# Nanobody design against a carboxypeptidase-like regulatory domain-containing protein from Parasphingorhabdus sp.

Target (the sequence may be one domain of the protein): MNEPDLLIKGQVVGEDGHGIGQALVTVEGSVNFPEIAMITDDAGNFSVRLPLGDCTLQASAPDKRHGSLKICPRSGASFRIIVR
Starting nanobody, the first parent: DVQLVESGGGLVQAGGSLRVSCAASGRTSSILLVGWFRQAPGKEREFVAAIILRVGMAYYADSVKGRFTISRDSAKNTVYLQMNSLKPEDTAVYYCAAIGGSGGGQITSRGPYDYWGQGTQVTVSS

Computed backbone of the complex, before any changes:
């Protein structure tokens, strides 16, 4: 009952700042997160509902570039993951 | 457009090991995730393990953690399930399944899956 979810929005981008479509975004954390992966749209956007608490988002582009971002989910936040 | 064929099933004694394989053909570059399911007679099909092909991240049902390992050989378009410390309750038909395609959204290890193999029988005797 006391595990609220927050809707998190983000974008996967390359070093040039352009969005990366069809990237896979996975979640790692210290709590039980759902076994899900998000697929970015053509502009690199994704969304997911996450519980409160720190977690790490991992992104993998179709061309095998990778990136990660540690986040603390909160209302209204959005995040950018740069893949290299 | 994607075909999945399981192989490697058979009869094995409890405590033994067996590896089943899932060979993919057709438009295999579109496959994002491969999973294994199993179904014993009179029971519902249940999730066993899955692997995200691009990154190699694996997920397991609690009942098989520590005993089963899912892996991939992308050169052969094949996914393996290594089953160790087998128990009679692991007896089932094992199905390979795949999630393919693109577009924004979410995929989960539990499905739904787009493509299914015909299954391979694994029997664990006492």
């Amino acid at each position: 009952m006391n595990e609220p979810d927050l809707l998190i929005k983000g974008q996967v981008v390359g070093e040039d700042g352009h969005g990366i479509g069809q990237a896979l975004v996975t979640v790692e954390g210290s709590v039980n997160f759902p076994e899900i992966a998000m697929i970015t749209d053509d502009a690199g956007n994704f969304s997911v509902r996450l519980p409160l608490g720190d977690c790490t988002l991992q992104a993998s582009a179709p061309d095998k570039r990778h990136g990660s971002l540690k986040i603390c989910p909160r209302s209204g936040a959005s995040f950018r993951i740069i893949v290299r | 457009d994607v075909q999945l064929v399981e192989s490697g099933g058979g009869l094995v004694q409890a405590g033994g090991s067996l590896r089943v394989s899932c060979a993919a053909s057709g438009r295999t570059s579109s496959i994002l995730l491969v999973g294994w399911f199993r179904q014993a007679p009179g029971k519902e099909r249940e999730f066993v393990a899955a692997i995200i092909l691009r990154v190699g991240m694996a997920y397991y049902a609690d009942s098989v953690k520590g005993r089963f390992t899912i892996s991939r050989d992308s050169a052969k378009n094949t996914v393996y399930l290594q089953m160790n410390s087998l128990k009679p309750e692991d007896t089932a038909v094992y199905y390979c399944a795949a999630i393919g395609g693109s577009g924004g959204g979410q995929i989960t290890s539990r499905g739904p899956y787009d493509y299914w193999g015909q299954g391979t029988q694994v029997t664990v005797s006492s």

Nothing here has been measured in a lab: the structures are computed, and each effect is called from how a structure prediction model scores the interface. Each chain is numbered sequentially from its first residue.

Step 1. Three mutations are made together: tyrosine in place of Arg54 and histidine in place of Tyr59, both in CDR2, and methionine in place of Ile107 in CDR3. In the parent, the Arg54 side chain hydrogen-bonds to the backbone of target Gln22 and Ser60 and packs against Leu24. Tyr59 lies against target Glu35, and Ile107 pairs backbone to backbone with target Ala37 while covering its side chain. Predicted binding is reduced, and the parent stays. The model does not place the variant reliably, so its new contacts cannot be read, and the loss cannot be assigned to any one mutation.

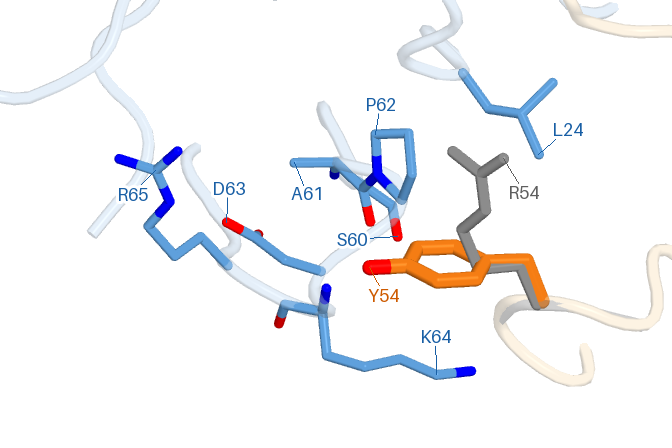
Tyrosine (orange) in place of Arg54 (gray), laid onto the earlier design's pose, with target residues including Leu24, Ser60 and Pro62 in blue. Each close-up shows one of several predicted models, with close polar atoms joined by dashes; the discussion ignores those that don't recur across predictions.

Step 2. The next set puts proline in place of Ile52 and lysine in place of Arg54 in CDR2, with isoleucine in place of Thr108 in CDR3. Ile52 only grazes target Leu24, Thr26 and Ala37; Arg54 makes the hydrogen bonds described above; Thr108 packs against target Ile36. Computed binding goes down, so the parent is kept. Again the pose is too uncertain to show what the new residues do. Proline restricts the backbone and may disturb CDR2, but the three mutations are not separated.

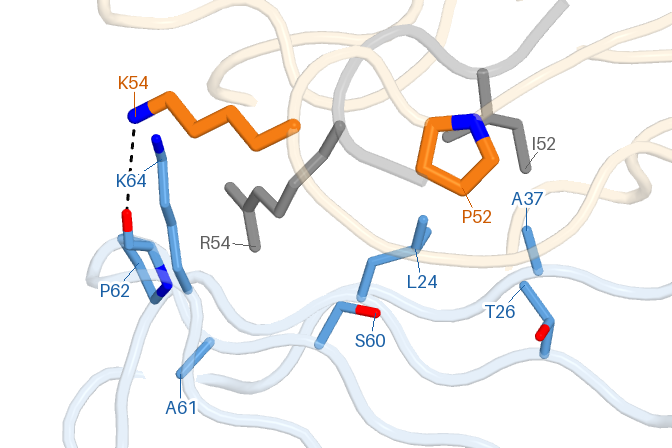
Lysine in place of Arg54 and proline in place of Ile52, with target residues including Leu24, Thr26, Ala37 and Ser60.

Step 3. Here tyrosine replaces Met57 in CDR2, and in CDR3 glutamine replaces Ser102 and tyrosine replaces Thr108. Met57 packs on target Thr26 and Glu28, Ser102 lightly touches target Gln22, and Thr108 sits on Ile36. The variant comes out with reduced predicted binding and is dropped. No dependable contacts emerge for any of the three new side chains. Two of them are much bulkier than what they replace, which may be hard to fit, though the model does not show this directly.

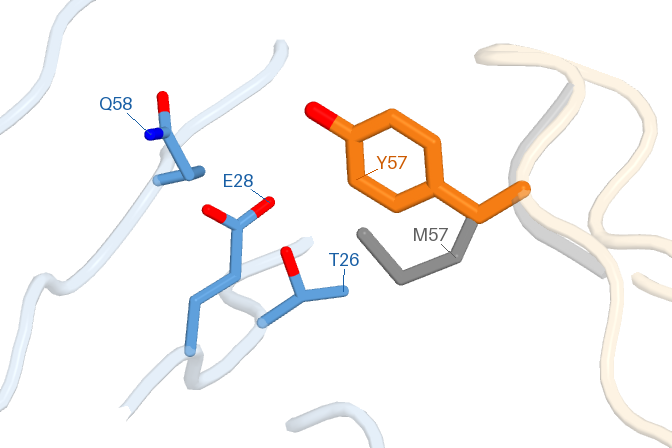
Tyrosine in place of Met57, laid onto the earlier design's pose, with target residues Thr26, Glu28 and Gln58.

Step 4. Two CDR2 mutations follow: isoleucine in place of Val55, which brushes target Ser60, and isoleucine in place of Tyr59, which packs on target Glu35. Predicted binding is unchanged, and the parent stays. Ile55 now grazes Thr26 as well as Ser60, while Ile59 has only light contact with Pro34 and Glu35. Elsewhere, binder Leu32 and Ile107 gain packing on target Ile39, but Met57 leaves Glu28 and a hydrogen bond from Ser109 to Glu35 disappears. These gains and losses may simply offset each other.

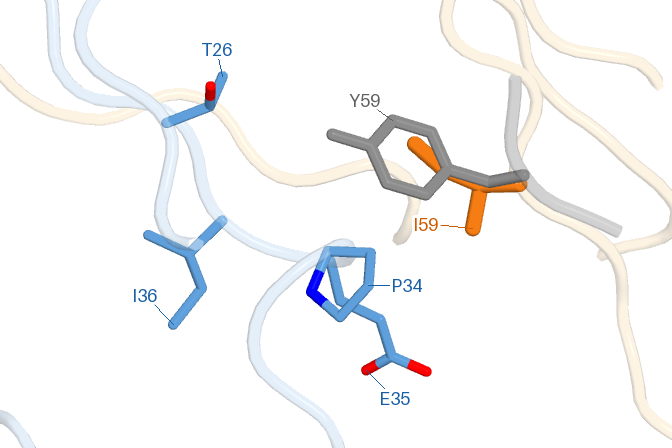
Isoleucine in place of Tyr59, with target residues Thr26, Pro34, Glu35 and Ile36.

Step 5. Threonine goes in place of Ala58 in CDR2, which has no steady contact with the target, and arginine in place of Ser109 in CDR3, which pairs with the backbone of target Glu35 and makes a further hydrogen bond to that residue. There is no real shift in predicted binding, and the parent carries on. Thr58 still finds no steady partner. Arg109 packs on target Ile36 instead of bonding to Glu35. Binder Arg110 already forms a salt bridge with that glutamate, so a second positive charge may have little to add.

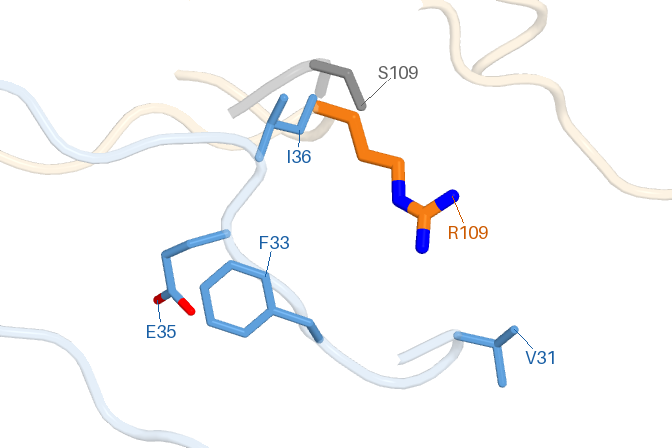
Arginine in place of Ser109, with target residues Val31, Phe33, Glu35 and Ile36.

Step 6. Both mutations are in CDR3: leucine in place of Gly103, which has no steady target contact, and valine in place of Gln106, which packs on target Met38. Computed binding stays level, and the parent is not replaced. Leu103 now packs on target Gln22, and Val106 moves from Met38 to Ile36. Leu32 gains Ile39 while Met57 gives up Glu28. The new greasy contacts are real in the model, yet nothing in the contacts explains why they bring no net benefit.

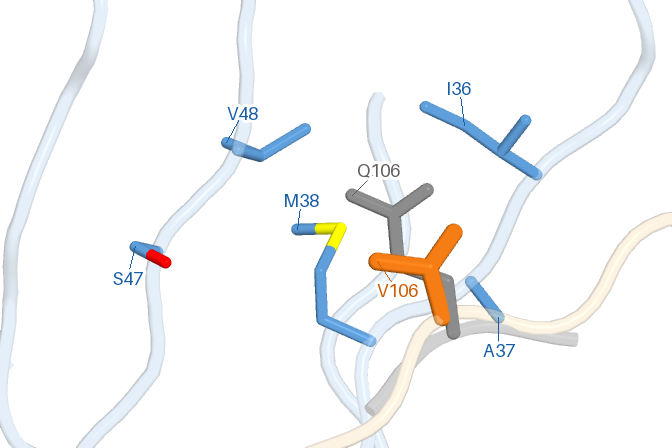
Valine in place of Gln106, with target residues Ile36, Ala37, Met38, Ser47 and Val48.

Step 7. A single mutation places lysine at position 102 of CDR3 in place of Ser102, which barely meets target Gln22. Predicted binding is improved, and the lysine variant becomes the parent. The backbone of Lys102 now hydrogen-bonds to Gln22, and Leu32 in CDR1 packs on target Ile39. Since that bond comes from the backbone, the lysine side chain may help mainly by favoring this loop position, but the contacts do not settle it.

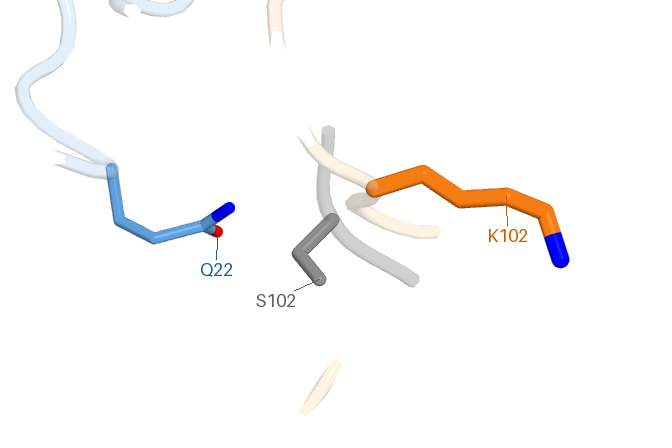
Lysine in place of Ser102, with target residue Gln22.

Step 8. Three mutations are added to the new parent: valine in place of Ile52 and threonine in place of Ala58 in CDR2, and asparagine in place of Gln106 in CDR3. Ile52 grazes target Leu24, Thr26 and Ala37; Ala58 touches nothing steadily; Gln106 has light contact with several residues from Ile36 to Val48. Computed binding goes up by a large margin, and the triple mutant is the parent from here. The whole pose shifts. Val52 packs on Gln22 and Ile39, Thr58 brushes Leu24, and Asn106 settles on Val48. Leu32 adds Gln22, Val55 reaches Pro62 and Met57 reaches Ala23, while Arg54 gives up its bonds to the backbone of Gln22 and Ser60. The shorter side chains at 52 and 106 may permit a closer fit, but the three mutations share the credit.

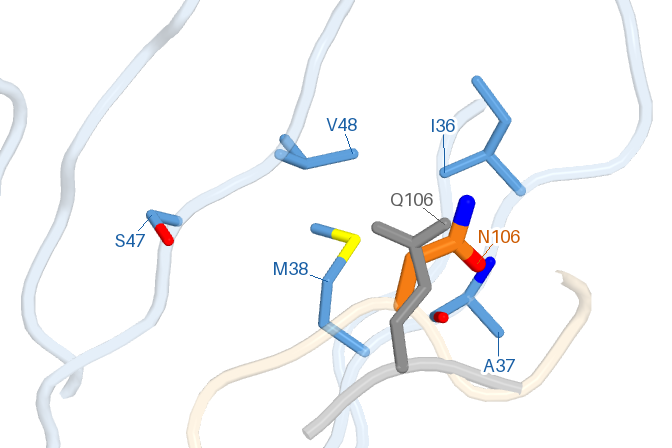
Asparagine in place of Gln106, with target residues Ile36, Ala37, Met38, Ser47 and Val48.

Step 9. Phenylalanine replaces Leu32 in CDR1, and lysine replaces Ile107 in CDR3. Leu32 packs on target Gln22 and Ile39; Ile107 pairs with the Ala37 backbone and packs on Ala37 and Ile39. Predicted binding is sharply reduced, and the parent stands. The variant has no trustworthy pose. A charged lysine is a poor match for the nonpolar surroundings of position 107, a likely contributor, though the phenylalanine may matter too.

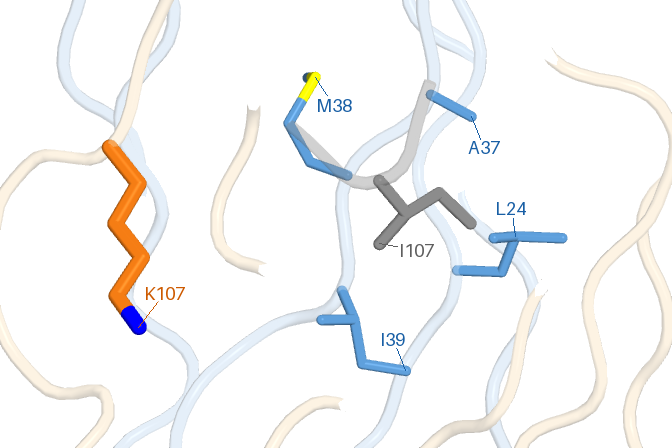
Lysine in place of Ile107, laid onto the earlier design's pose, with target residues Leu24, Ala37, Met38 and Ile39.

Step 10. Valine goes in place of Gly105 and serine in place of Pro112, both in CDR3. Gly105 pairs backbone to backbone with target Ile39, while Pro112 has no steady target contact. Predicted binding is improved, and the pair is carried forward in a new parent. Val105 keeps the pairing with Ile39, Ser112 remains clear of the target, and Arg54 now packs on Gln22. Valine is less flexible than glycine and may hold the paired strand more firmly, but the effect of Ser112 is not isolated.

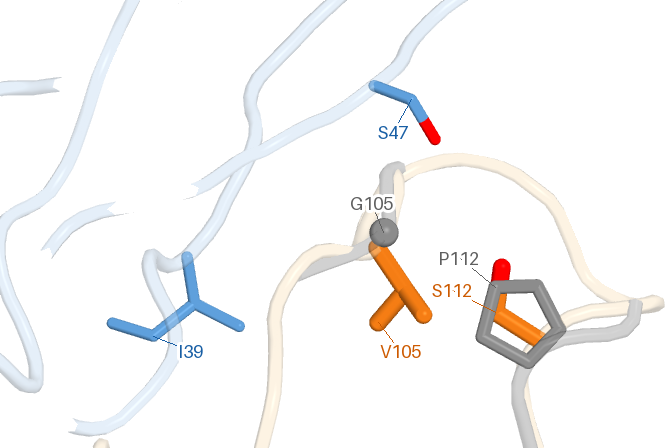
Valine in place of Gly105 and serine in place of Pro112, with target residues Ile39 and Ser47.

Step 11. One mutation is tried: tyrosine in place of Lys102, which in this parent lies lightly against target Thr40, Asp41 and Asp42. Computed binding goes down, and Lys102 is retained. Tyr102 has no steady target contact, and packing is lost between Leu32 and Ile39, Arg54 and Gln22, and Met57 and Pro62. Lysine's positive charge beside two aspartates is a plausible advantage that tyrosine cannot supply.

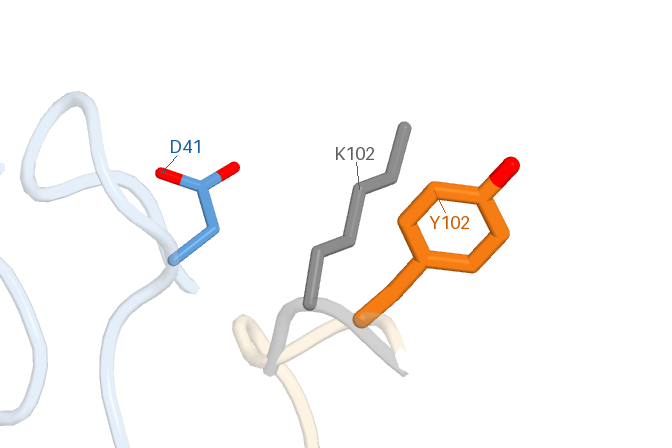
Tyrosine in place of Lys102, with target residue Asp41.

Step 12. Proline takes the place of Leu32, and leucine the place of Ile107. The parent residues both pack on target Ile39, Leu32 also covering Gln22 and Ile107 also covering and pairing with Ala37. The result is reduced predicted binding, with no change of parent. Pro32 keeps only Gln22. Leu107 retains the backbone pairing and Ala37 but packs on Met38 rather than Ile39. Leu33 picks up Ile39, and Met57 swaps Ala23 for Ser60 and Ala61. Loss of nonpolar cover from both positions over Ile39 may explain the drop.

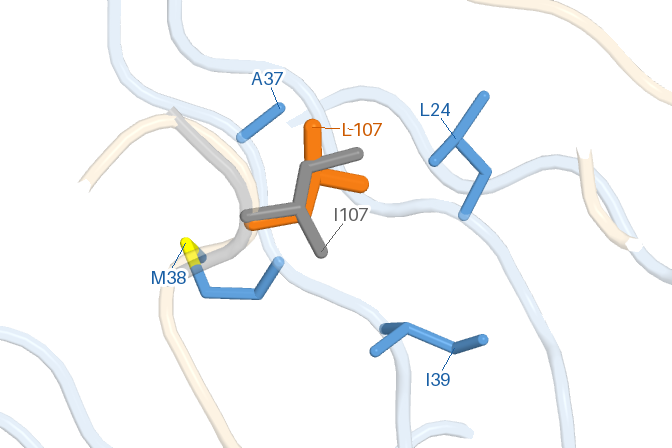
Leucine in place of Ile107, with target residues Leu24, Ala37, Met38 and Ile39.

Step 13. Phenylalanine again replaces Leu32, this time with tyrosine in place of Asn106, which lightly touches target Ile36, Ala37, Met38 and Val48. Predicted binding falls a long way, and the parent remains. Phe32 packs on Met38 and Ile39. Tyr106 packs on Pro34 and Ile36, and its side chain hydrogen-bonds to the backbone of Arg49. Meanwhile Met57 loses Ala23, Tyr59 loses Thr26, and the backbone of binder Asp62 loses its hydrogen bond to Glu35. The larger aromatic side chains may gain their contacts at the expense of CDR2.

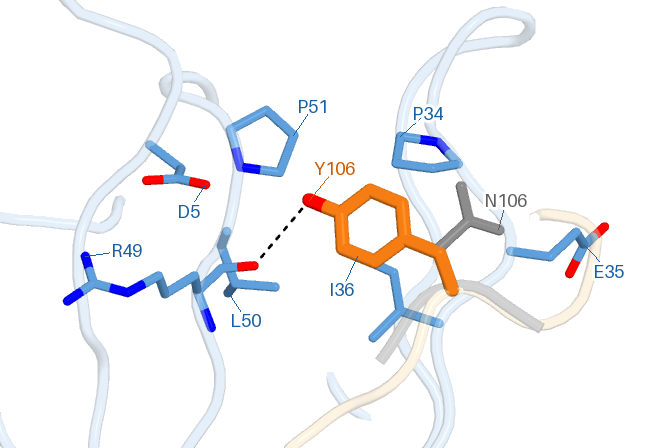
Tyrosine in place of Asn106, the old binder laid onto the new pose, with target residues including Pro34, Ile36 and Arg49.

Step 14. Methionine alone replaces Ile107, testing this position without other changes. Computed binding goes down, and isoleucine stays. Met107 keeps both the backbone pairing with Ala37 and the packing on Ala37 and Ile39, but Leu32 loses Ile39 and Met57 loses Ala23. Methionine is more flexible than isoleucine, which may loosen the packing around it.

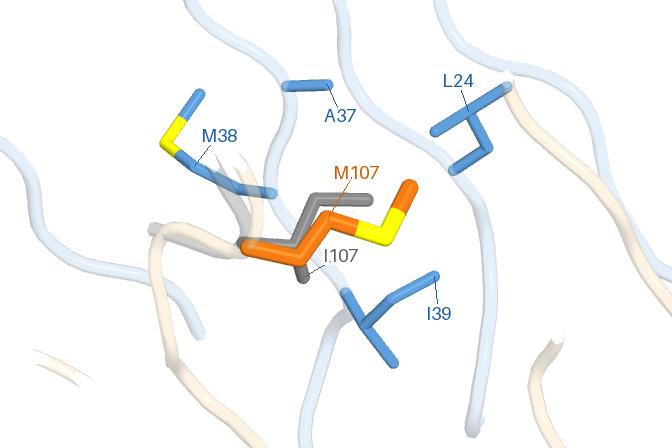
Methionine in place of Ile107, with target residues Leu24, Ala37, Met38 and Ile39.

Step 15. The same methionine at 107 is joined by valine in place of Thr108, whose side chain hydrogen-bonds to the backbone of target Glu35 and packs on Glu35, Ile36 and Ala37. Predicted binding is reduced, and the parent holds. Met107 keeps its contacts. Val108 packs on Glu35 and Ile36 but cannot make the side-chain hydrogen bond. Tyr59 gains a bond to Glu35 and Asn106 one to the Ala37 backbone, without rescuing the variant. Methionine alone is already unfavorable, so valine's share is unclear.

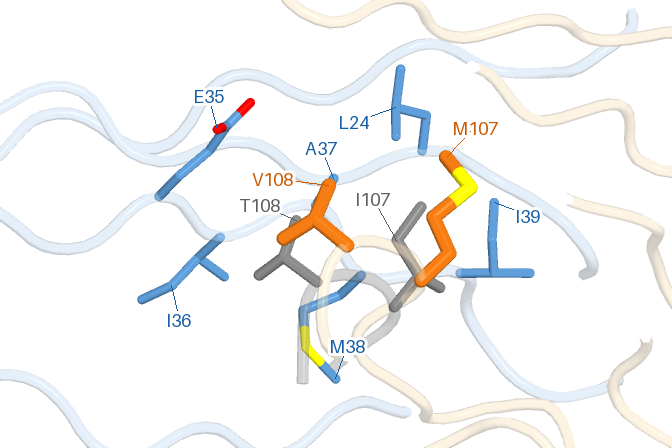
Methionine in place of Ile107 and valine in place of Thr108, with target residues including Glu35, Ile36, Ala37 and Ile39.

Step 16. Phenylalanine is placed alone at 105, replacing the valine that pairs with the backbone of target Ile39. Computed binding drops heavily, and Val105 is kept. The pose shifts: Phe105 pairs with Ala37 instead and packs on Ala37, Met38 and Ile39. Leu32 loses Gln22, Arg54 loses its hydrogen bond to Gln22, and Met57 loses Ala23. The aromatic ring is probably too large to keep the parent's strand alignment.

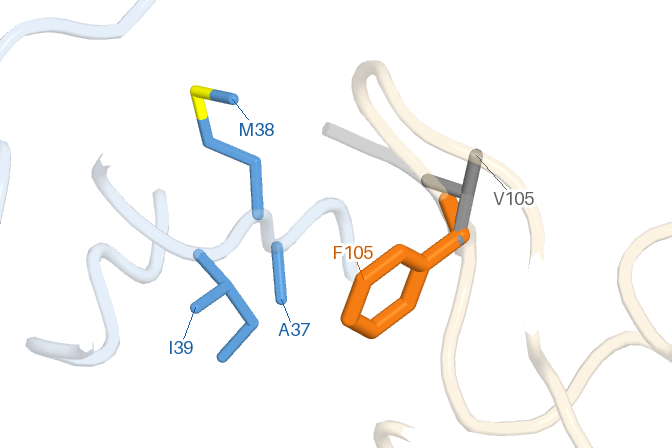
Phenylalanine in place of Val105, the old binder laid onto the new pose, with target residues Ala37, Met38 and Ile39.

Step 17. Two neighboring glycines of CDR3 are changed, arginine in place of Gly103 and asparagine in place of Gly104. Gly103 skims target Ile39, Thr40 and Asp41; Gly104 pairs backbone to backbone with Ile39 and Ser47. Predicted binding is much reduced, and both glycines stay. Arg103 only grazes Ile39 and Asp41. Asn104 packs on Phe46 and hydrogen-bonds to Ser47, but the double backbone pairing is gone. Adding side chains where glycine had none may be what disrupts it.

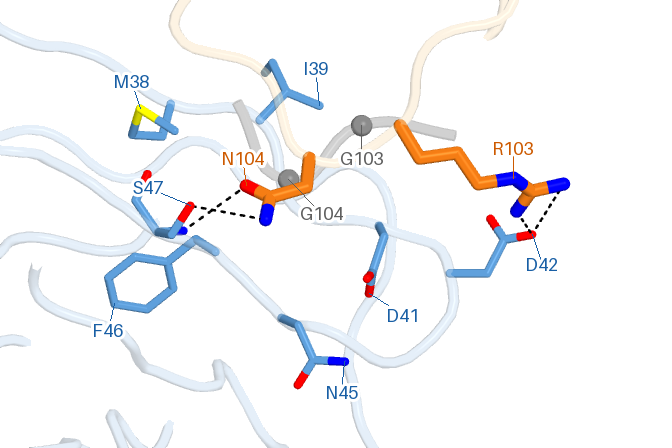
Asparagine in place of Gly104 and arginine in place of Gly103, with target residues including Ile39, Asp41, Phe46 and Ser47.

Step 18. Methionine replaces Tyr59 in CDR2, and in CDR3 tyrosine replaces Gly103 and valine replaces Thr108. Tyr59 now packs on target Leu24, Thr26 and Ala37; Gly103 and Thr108 have the contacts already described. The computed effect is a large loss of binding, and the parent survives. Met59 misses Thr26, Tyr103 packs on Gln22, Ile39, Thr40 and Asp41, and Val108 keeps only Glu35. Leu32 is displaced from both Gln22 and Ile39, perhaps by the bulk of Tyr103, but the mutations cannot be told apart.

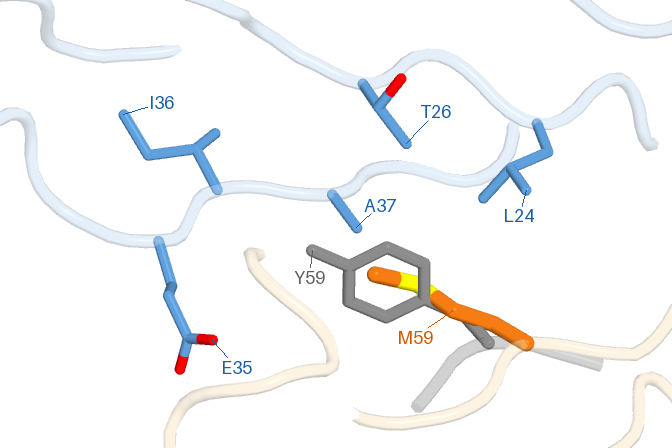
Methionine in place of Tyr59, with target residues Leu24, Thr26, Glu35, Ile36 and Ala37.

Step 19. Three CDR3 mutations are combined: serine in place of Lys102, alanine in place of Val105 and valine in place of Thr108. They alter the lysine near Asp41 and Asp42, the residue paired with Ile39, and the threonine bonded to the Glu35 backbone. Predicted binding is again far lower, and the parent is unchanged. Ser102 has no steady contact, Ala105 keeps its backbone pairing, and Val108 packs only on Glu35. Losing lysine's charge and threonine's hydroxyl may both contribute.

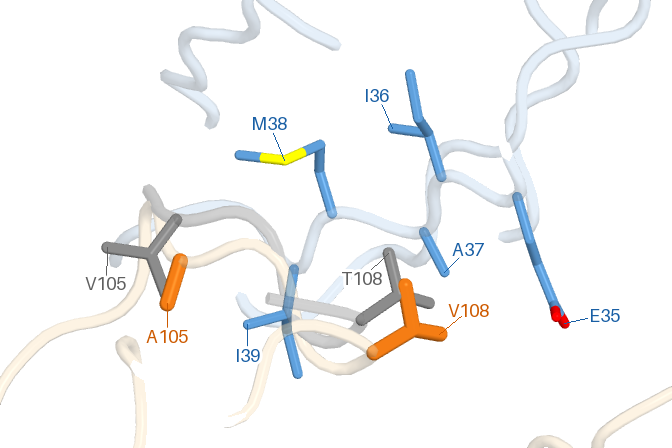
Valine in place of Thr108 and alanine in place of Val105, with target residues Glu35, Ile36, Ala37, Met38 and Ile39.

The overall best is the parent set at step 10. It carries Val52, Thr58, Lys102, Val105, Asn106 and Ser112, and its predicted binding is far better than that of the starting nanobody.

Final nanobody: DVQLVESGGGLVQAGGSLRVSCAASGRTSSILLVGWFRQAPGKEREFVAAIVLRVGMTYYADSVKGRFTISRDSAKNTVYLQMNSLKPEDTAVYYCAAIGGKGGVNITSRGSYDYWGQGTQVTVSS

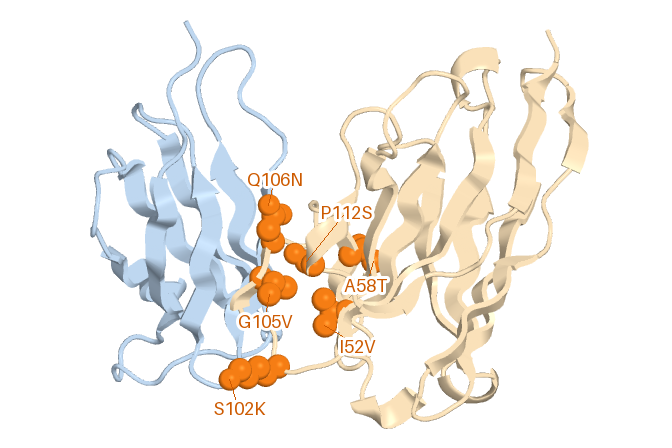
The whole final complex, target pale blue and binder pale orange, with the side chains that differ from the start as orange spheres.

What this target wants from a binder

The predictions favor a CDR3 strand that pairs with the target's backbone at Ala37, Ile39 and Ser47, backed by nonpolar side chains from CDR1 and CDR2. Position 107 wants isoleucine: methionine alone is worse, and leucine and lysine appear only in losing sets. Position 105 suits valine; phenylalanine alone is far worse, while alanine lost only in company. Gly103 and Gly104 are best left alone in the final pose, though neither was tested singly there.

Lysine at 102 has the clearest support, gaining over serine and beating tyrosine in single changes, with Asp41 and Asp42 nearby. Threonine at 108 offers both packing and a hydrogen bond to the Glu35 backbone; every set replacing it lost, but none isolates it. Asparagine at 106 came in with the large gain of step 8, and tyrosine there belongs to a much weaker pair.

Around target Gln22, Ala23 and Ile39, the predictions favor Leu32, Val52 and Met57, with Arg54 bonding to Gln22 and Tyr59 covering Leu24, Thr26 and Ala37. Support for these is softer, because their replacements were always tested in combination, and isoleucine at 59 was neutral in the earlier pose. What to avoid is bulk or charge forced into the paired strand, and new contacts bought by pulling CDR1 and CDR2 away from the target.